A nanobody against a gammaproteobacterial sulfurtransferase: design review

Target sulfurtransferase: MSKPPLYETPDKPVMADPSDPMSDLEEWSESRAHVLATEEGITLSDEHMALLHGLRELYRKNPHFHAREALECMEDRTAANGGKKHLYELFPKGPVRQACKIAGLPVPADAKNESFGSVM

Starting nanobody (VHH): EVQLVESGGGLVKPGGSLRLSCAASGFTVSDNDMFWFRQAPGKEREFVSAITPGGRLYYADSVKGRFTISRDNAKNSLYLQMNSLRAEDTAVYYCVTDLLEDGKGIEYWGQGTLVTVSS

Predicted starting complex, target first:
């Protein structure tokens, strides 16, 4: 019996509980988040972890959220610490893209643009 | 019953070495992701290292090149070899696993073993 890899992205088909959108996701824990963050070049702090949990809760309420909704959620949580500027310090290569990957969530389509200057 | 019991901590001089052990029961170490975390007084818990079932290794930048994670499947145990120890490595070190129960990851933590690096 194989174990899911720590760094596998959530793109596999699964049998889902229709009443719980989290059942569609690969397993995730704070420990797994640290490993995923290593792949993104990020050392997680408690502040990072709180943002990841916030995104997972956003997904629970709306599994089809757009990148703008995720960004607003994260900006609200960092408002006292510098808002959007601080958020890019925490996730330098694009806060929505990186935070979703580390949180074990699908990256919203409007955050997947890898062209220069479009990173969210 | 899942149990993780760390041992091997102690007082060591800077530049010294220690080997931590974690005896696991209630699950198979080689079938699961295994982690070392640490927590210094007054600081956040910090990821140290991980090993996957497939044998892939992960290290925090702060310990890369100095620490080596390994496991012994016959003894159902996890190890952390710590070389070139520094004062900032002083912490309680925890053995951690993320077991899959009913499709969800449940974290289990040992009680920890204290490592003190001091002159």
């Amino acid at each position: 019996m194989s174990k899911p890899p720590l760094y596998e992205t959530p793109d596999k088909p699964v049998m889902a509980d229709p009443s719980d959108p989290m059942s569609d996701l690969e397993e995730w824990s704070e420990s797994r988040a640290h490993v995923l963050a290593t792949e993104e070049g990020i050392t997680l702090s408690d502040e990072h972890m709180a943002l990841l949990h916030g995104l997972r809760e956003l997904y629970r309420k709306n599994p089809h959220f757009h990148a703008r909704e995720a960004l607003e959620c994260m900006e609200d949580r960092t408002a006292a610490n510098g808002g959007k500027k601080h958020l890019y310090e925490l996730f330098p290569k694009g806060p929505v893209r990186q935070a979703c990957k580390i949180a074990g969530l699908p990256v919203p389509a409007d955050a997947k643009n890898e062209s220069f200057g479009s990173v969210m | 019953e899942v149990q993780l019991v760390e041992s091997g901590g102690g007082l060591v001089k800077p530049g010294g070495s220690l080997r931590l052990s974690c005896a696991a029961s209630g699950f198979t170490v080689s079938d699961n992701d295994m982690f070392w975390f640490r927590q210094a007084p007054g600081k956040e818990r910090e990821f140290v290292s991980a090993i996957t079932p497939g044998g892939r290794l992960y290290y925090a930048d702060s310990v890369k090149g100095r620490f080596t994670i390994s496991r012994d499947n016959a003894k159902n145990s996890l190890y952390l070899q710590m070389n070139s120890l520094r004062a900032e490595d002083t912490a309680v070190y925890y053995c951690v696993t993320d077991l899959l129960e009913d499709g969800k990851g449940i974290e289990y933590w040992g009680q920890g073993t204290l490592v003190t690096v001091s002159s």

The site centred on a helical stretch of the target carrying S31, R32, H34, V35 and E39, with E27 and S29 in the preceding loop, S45 and D46 further along, and L6 near the N-terminus. The starting binder met the helix with F35, F37, F47 and Y58, while its D33, E44, D98 and E107 made polar contacts across the site. Residues are numbered sequentially along each chain, not by an antibody scheme. All structures and outcomes here are computed predictions, plausible but untested by experiment.

1. The first mutant was L100->K/D102->R, in the binder's CDR3. L100 had rested against target E27, and D102 had no stable partner. Of the two, the starting design and the mutant, the better predicted binder was the mutant, and both substitutions were carried forward. K100 still lay against E27 and R102 found no lasting contact, while the binder shifted and lost the links from its D33 to target R32 and its T52 to target L6. Added positive charge may have suited a site with several acidic residues, but neither substitution could be credited alone.

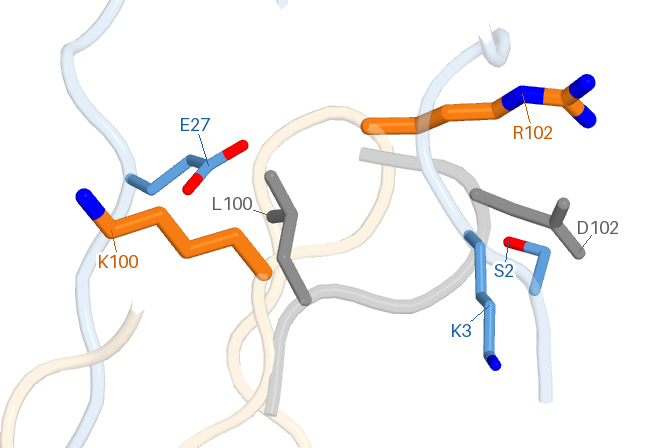
L100->K/D102->R with target S2, K3 and E27, showing old side chains in gray, new ones in orange and target residues in blue. Only one of the repeated predictions is pictured each time, with dashes for its possible hydrogen bonds; some don't hold up in repeat predictions, and the text doesn't count them.

2. E107->Q removed the charge from a CDR3 residue that had hydrogen-bonded to target S31 and to the backbone of E30 and S31. Predicted binding was preserved, and the substitution was not kept. In a shifted pose, Q107 retained only the bond to the S31 side chain, while binder D98 gained a bond to S31 and F37 lost touch with it. The new bond may have offset the losses.

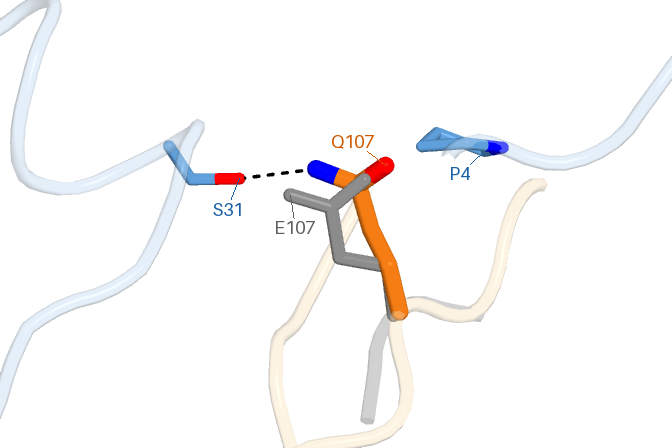
E107->Q near target P4 and S31, with the old binder laid onto the new pose.

3. K100->P put a rigid, uncharged residue in place of the CDR3 lysine lying against target E27. The modelled interface bound no differently, so K100 stayed. Proline only grazed E27, but the binder moved and its D33 regained the salt bridge to target R32. Lysine thus appeared dispensable here.

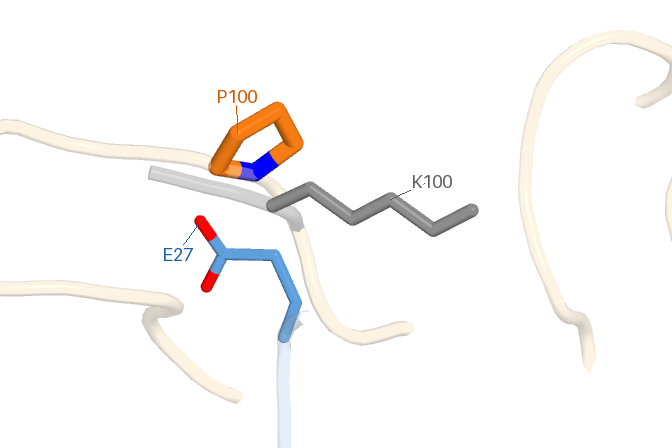
K100->P beside target E27.

4. F35->H changed a CDR1 ring that had sat against target S31 and V35. The call was that predicted binding went sharply down, and F35 was retained. The mutant could not be placed on the target with confidence, so its contacts were unknown. Histidine is smaller and more polar than phenylalanine, and probably made a poor cover for the nonpolar V35.

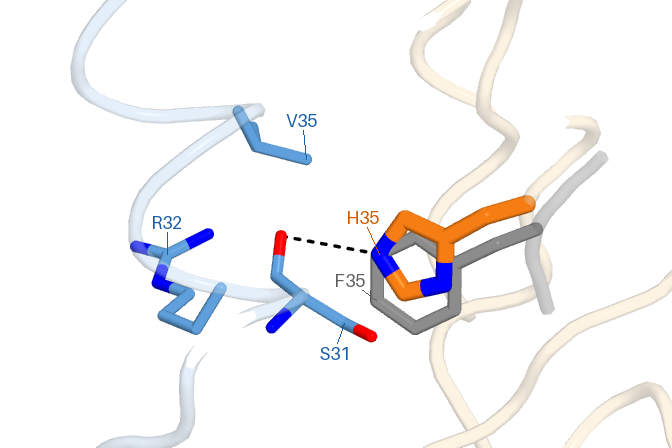
F35->H with target S31, R32 and V35.

5. D33->W placed a large aromatic side chain in CDR1, where the aspartate had only brushed target R32. Predicted affinity increased greatly, and this mutant became the best design so far. W33 lay against both R32 and V35, and binder D98 gained packing and a salt bridge with R32. The broad indole likely covered the valine and the arginine's flank, and may have held the arginine where D98 could pair with it.

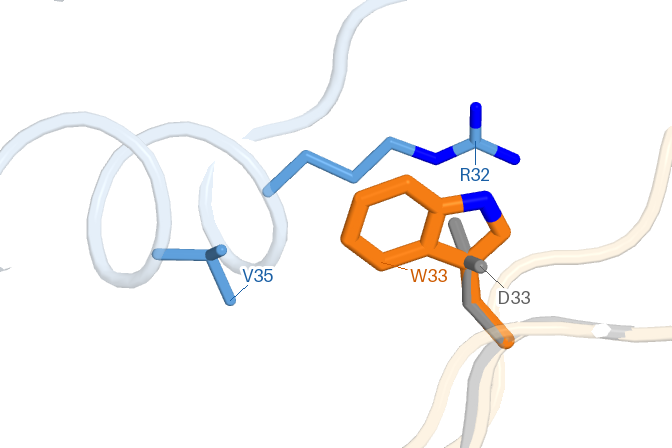
D33->W with target R32 and V35, the old binder overlaid on the new pose.

6. R56->H altered a CDR2 arginine in marginal contact with target E39. The computed verdict was neutral, and the arginine stayed. H56 had no stable contact, and the hydrogen bond from binder Y58 to E39 also disappeared. Polar contacts at this end of the helix seemed to contribute little.

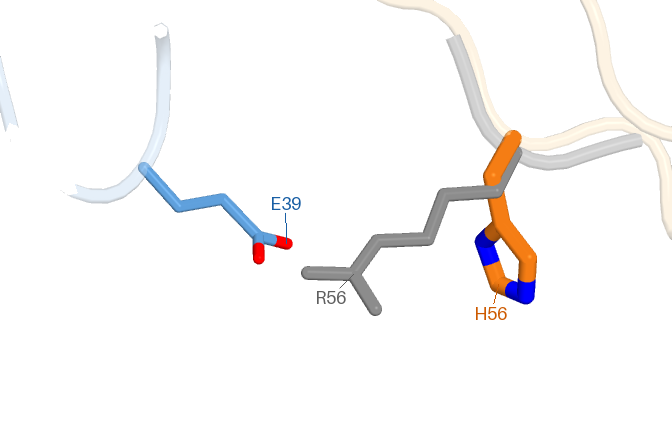
R56->H near target E39.

7. W33->D/G105->L restored aspartate where tryptophan had covered target R32 and V35, and enlarged a CDR3 glycine that had no regular contact. Between this mutant and the best design so far, neither was predicted to bind better, and the pair was not adopted. D33 formed a salt bridge with R32, and L105 lay across target E27, W28, S29 and R32. As the pose shifted, binder Y58 replaced F47 against target T38, and D98 stopped packing against R32. Given mutant 5, the leucine plausibly made up for the missing tryptophan.

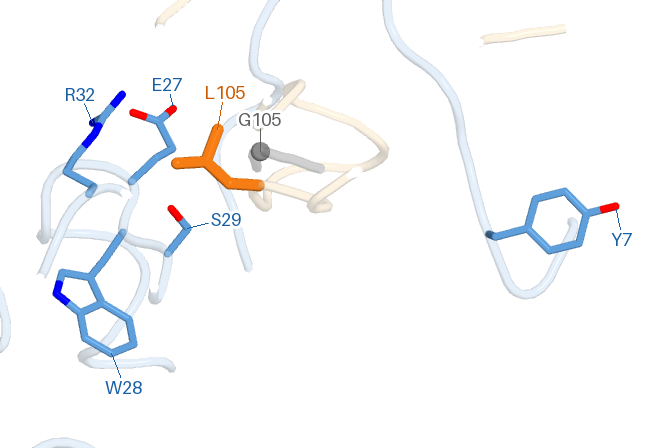
G105->L with target Y7, E27, W28, S29 and R32.

8. D98->S/K104->N changed two CDR3 residues. D98 had packed against target S29 and R32, with a hydrogen bond to the first and a salt bridge to the second, whereas K104 had no settled partner. Predicted binding was diminished, and both substitutions were dropped. S98 kept only the bond to S29, N104 hydrogen-bonded to the target's R56, and binder E107 gained packing against target S31. Losing the hold on R32 was the likeliest cause, although D98->S was not tested alone.

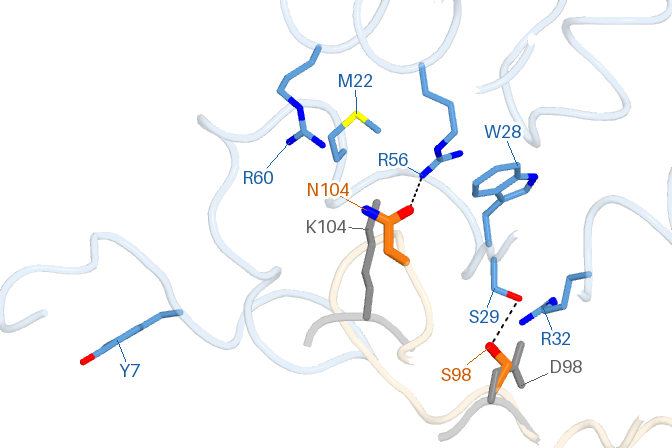
D98->S/K104->N with target residues including W28, S29, R32 and R56.

9. R102->A shortened a CDR3 arginine that had no persistent contact with the target. The interface was predicted to bind about as well, and R102 remained. A102 lightly touched target M15, and binder Y58 lost its hydrogen bond to target E39. Together with mutant 3, this suggested that neither positive charge from mutant 1 was individually required, and the contacts left that earlier gain unexplained.

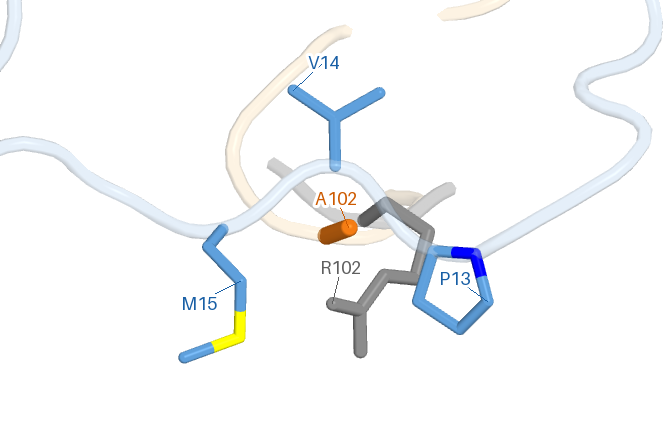
R102->A near target P13, V14 and M15, with the old binder superposed on the new pose.

10. Y58->F/G103->N removed a hydroxyl in CDR2 and added an amide in CDR3. Y58 had leaned on target V35 and E39 and hydrogen-bonded to E39, while G103 had no stable contact. Predicted binding came out flat, and neither substitution was kept. The pose moved, but F58 held both packing contacts and N103 remained free. The ring at position 58 apparently served without its hydroxyl.

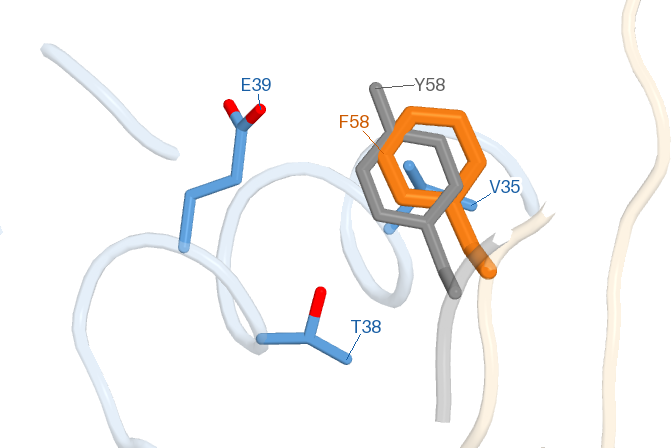
Y58->F with target V35, T38 and E39.

11. F35->G/K104->H deleted the CDR1 ring that had contacted target S31, R32 and V35, and replaced the unengaged CDR3 lysine. Predicted affinity decreased greatly relative to the best design so far, and the mutant was set aside. No reliable pose emerged. The two effects could not be separated, but mutant 4 pointed toward position 35, where glycine would probably leave a cavity over the helix.

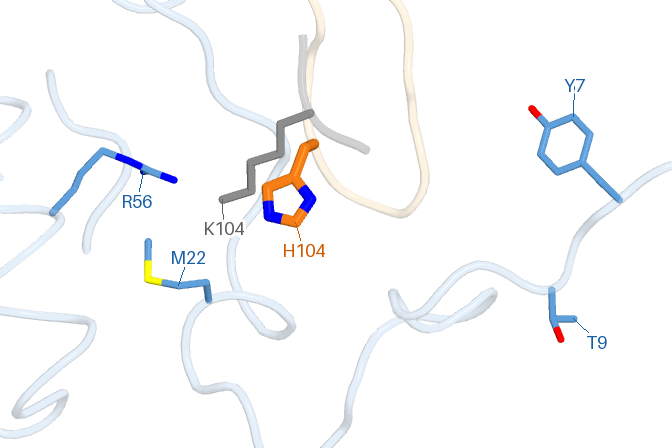
K104->H with target Y7, T9, M22 and R56.

12. A50->D introduced a charge at a small CDR2 residue that had just reached target V35. The computed verdict was a large loss, so alanine stayed. The model offered no dependable placement for the binder. A carboxylate beside V35 would likely be crowded and stripped of water, with no partner to compensate.

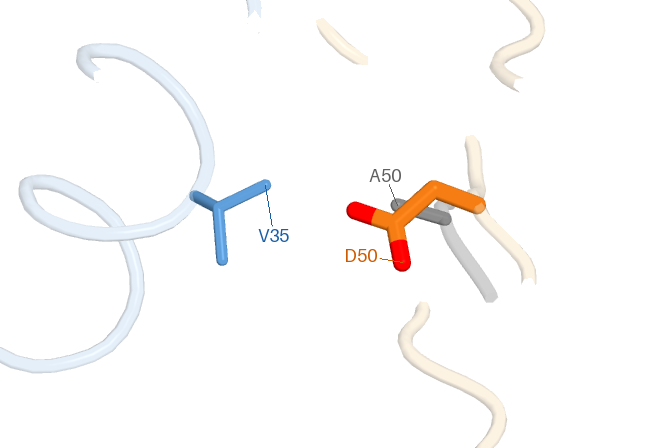
A50->D beside target V35.

13. A50->M/E107->Y enlarged two binder residues. A50 had skimmed target V35, and E107 had rested on target S29 while hydrogen-bonding to S31 and the backbone of E30 and S31. Of the two designs, the better predicted binder by a wide margin was the best design so far, which was retained. The mutant had no trustworthy pose. Methionine may have been too large for the space by V35, tyrosine may have disrupted the bonds at the start of the helix, or both.

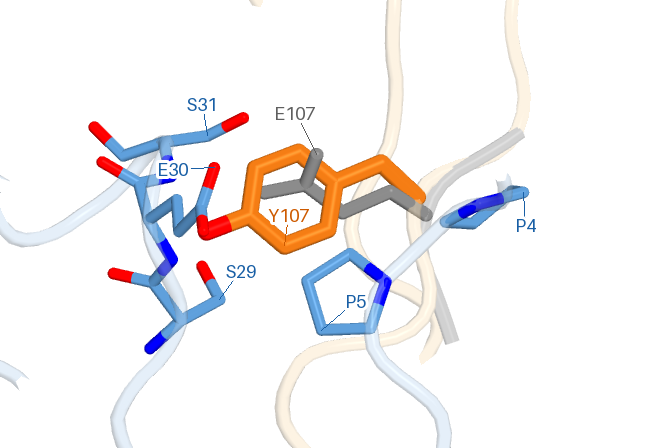
E107->Y with target P4, P5, S29, E30 and S31, the mutant laid onto the earlier design's pose.

14. K104->I put a branched, nonpolar residue in place of a CDR3 lysine with no steady partner. Modelled binding was maintained, and the substitution was not taken forward. I104 settled against target V14, but this contact was perhaps too peripheral to matter.

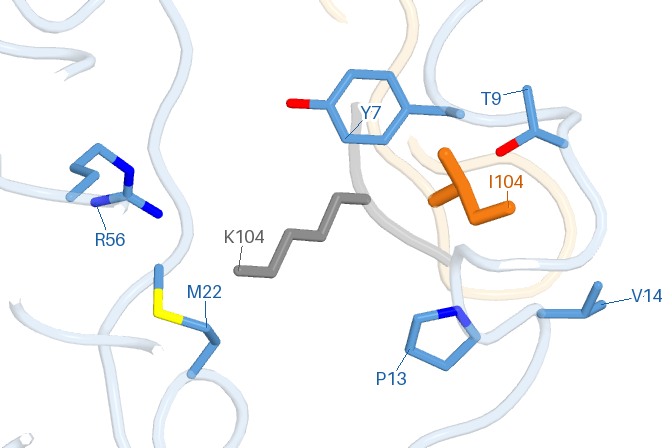
K104->I with target residues including P13, V14 and M22.

15. I106->G removed a CDR3 side chain that had made no consistent contact with the target. The interface was expected to bind no differently, and I106 stayed. The pose shifted and glycine likewise found no partner, which fitted a side chain with little role in the interface.

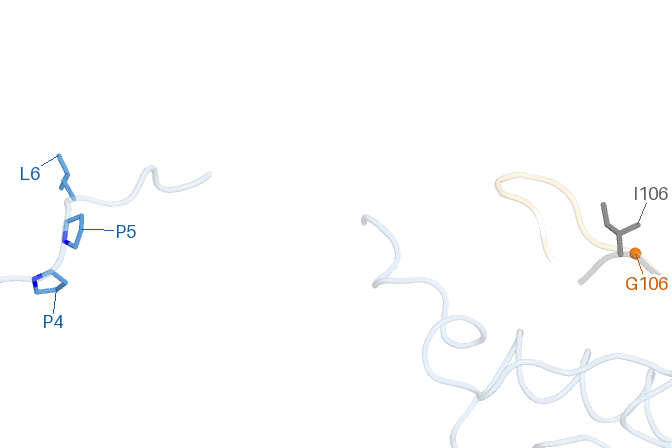
I106->G near target P4, P5 and L6.

16. P53->K exchanged a CDR2 proline, which had no lasting target contact, for a flexible, charged residue. The predicted call was flat, and proline was kept. Although the binder moved, K53 did not engage the target and probably faced solvent.

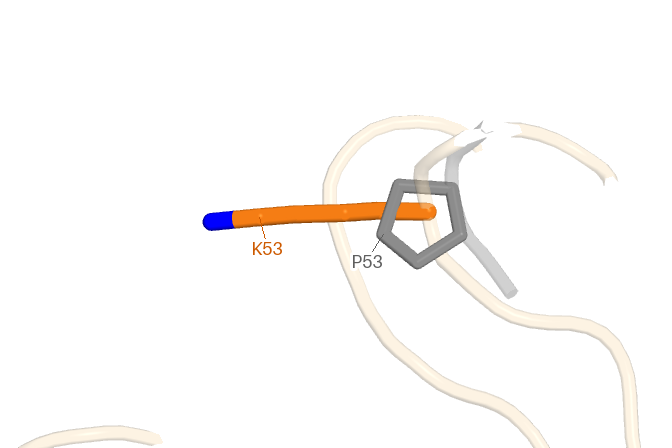
P53->K, with no target residue close enough to be drawn.

17. G105->L was made alone, with W33 in place, at the CDR3 glycine that had no regular target contact. Predicted affinity increased relative to the best design so far, and the substitution was adopted. L105 again lay across target E27, W28, S29 and R32, probably filling space that glycine had left open where the loop meets the helix. This supported the reading of mutant 7 as a gain at position 105 cancelled by a loss at position 33.

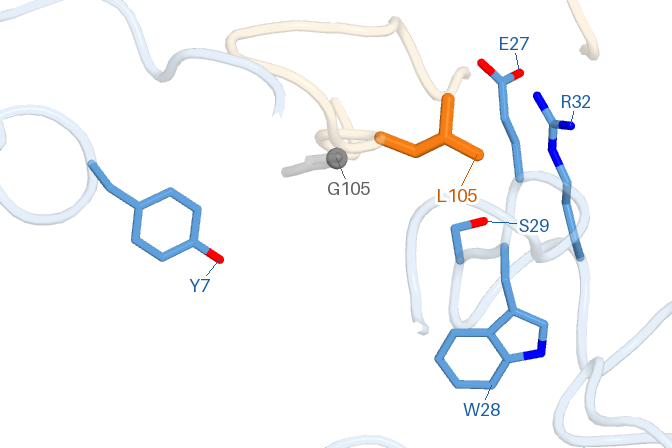
G105->L beside target Y7, E27, W28, S29 and R32.

The best design overall was mutant 17, which carried D33->W/L100->K/D102->R/G105->L. It had a confidently modelled interface and was predicted to bind far better than the start.

Final sequence: EVQLVESGGGLVKPGGSLRLSCAASGFTVSDNWMFWFRQAPGKEREFVSAITPGGRLYYADSVKGRFTISRDNAKNSLYLQMNSLRAEDTAVYYCVTDLKERGKLIEYWGQGTLVTVSS

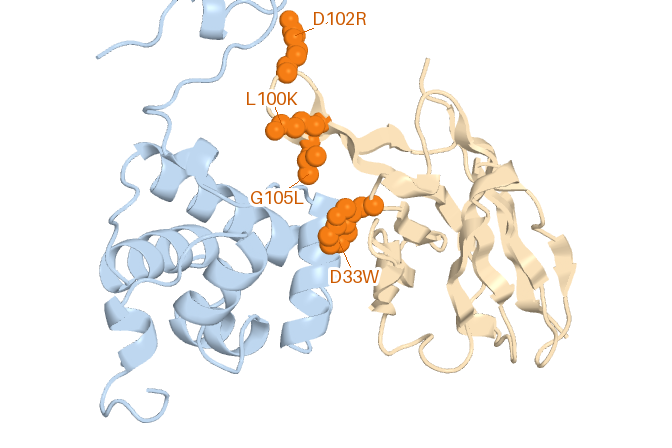
The whole final complex, with the target in pale blue, the binder in pale orange and the side chains that differ from the start as orange spheres.

The predictions favored, above all, a binder that covered target R32 and V35 with large, mostly nonpolar side chains. Tryptophan at binder position 33 gave the largest predicted gain, and both mutants lacking F35 fared far worse. Leucine at 105 extended the cover onto the target's E27 to S29 loop. Framework F37 and F47 continued the aromatic surface around target H34, and E44 met target S45 and D46, though none of these was varied.

Among polar residues, the predictions best supported aspartate at binder position 98, paired with target R32 and S29. Position 107 accepted glutamate or glutamine, each bonding to target S31, and position 58 accepted tyrosine or phenylalanine. In the final model, binder R56 and K100 formed salt bridges with target E39 and E27 respectively, and R102 touched target V14, yet each had been replaced in earlier designs at no predicted cost. Binder positions 53, 103, 104 and 106 also tolerated substitution.

The predictions argued against a smaller or more polar residue at binder position 35 and against an acid at 50. Less certainly, because the evidence came from paired substitutions, they also disfavored losing the acid at 98 and adding bulk at 50 or 107.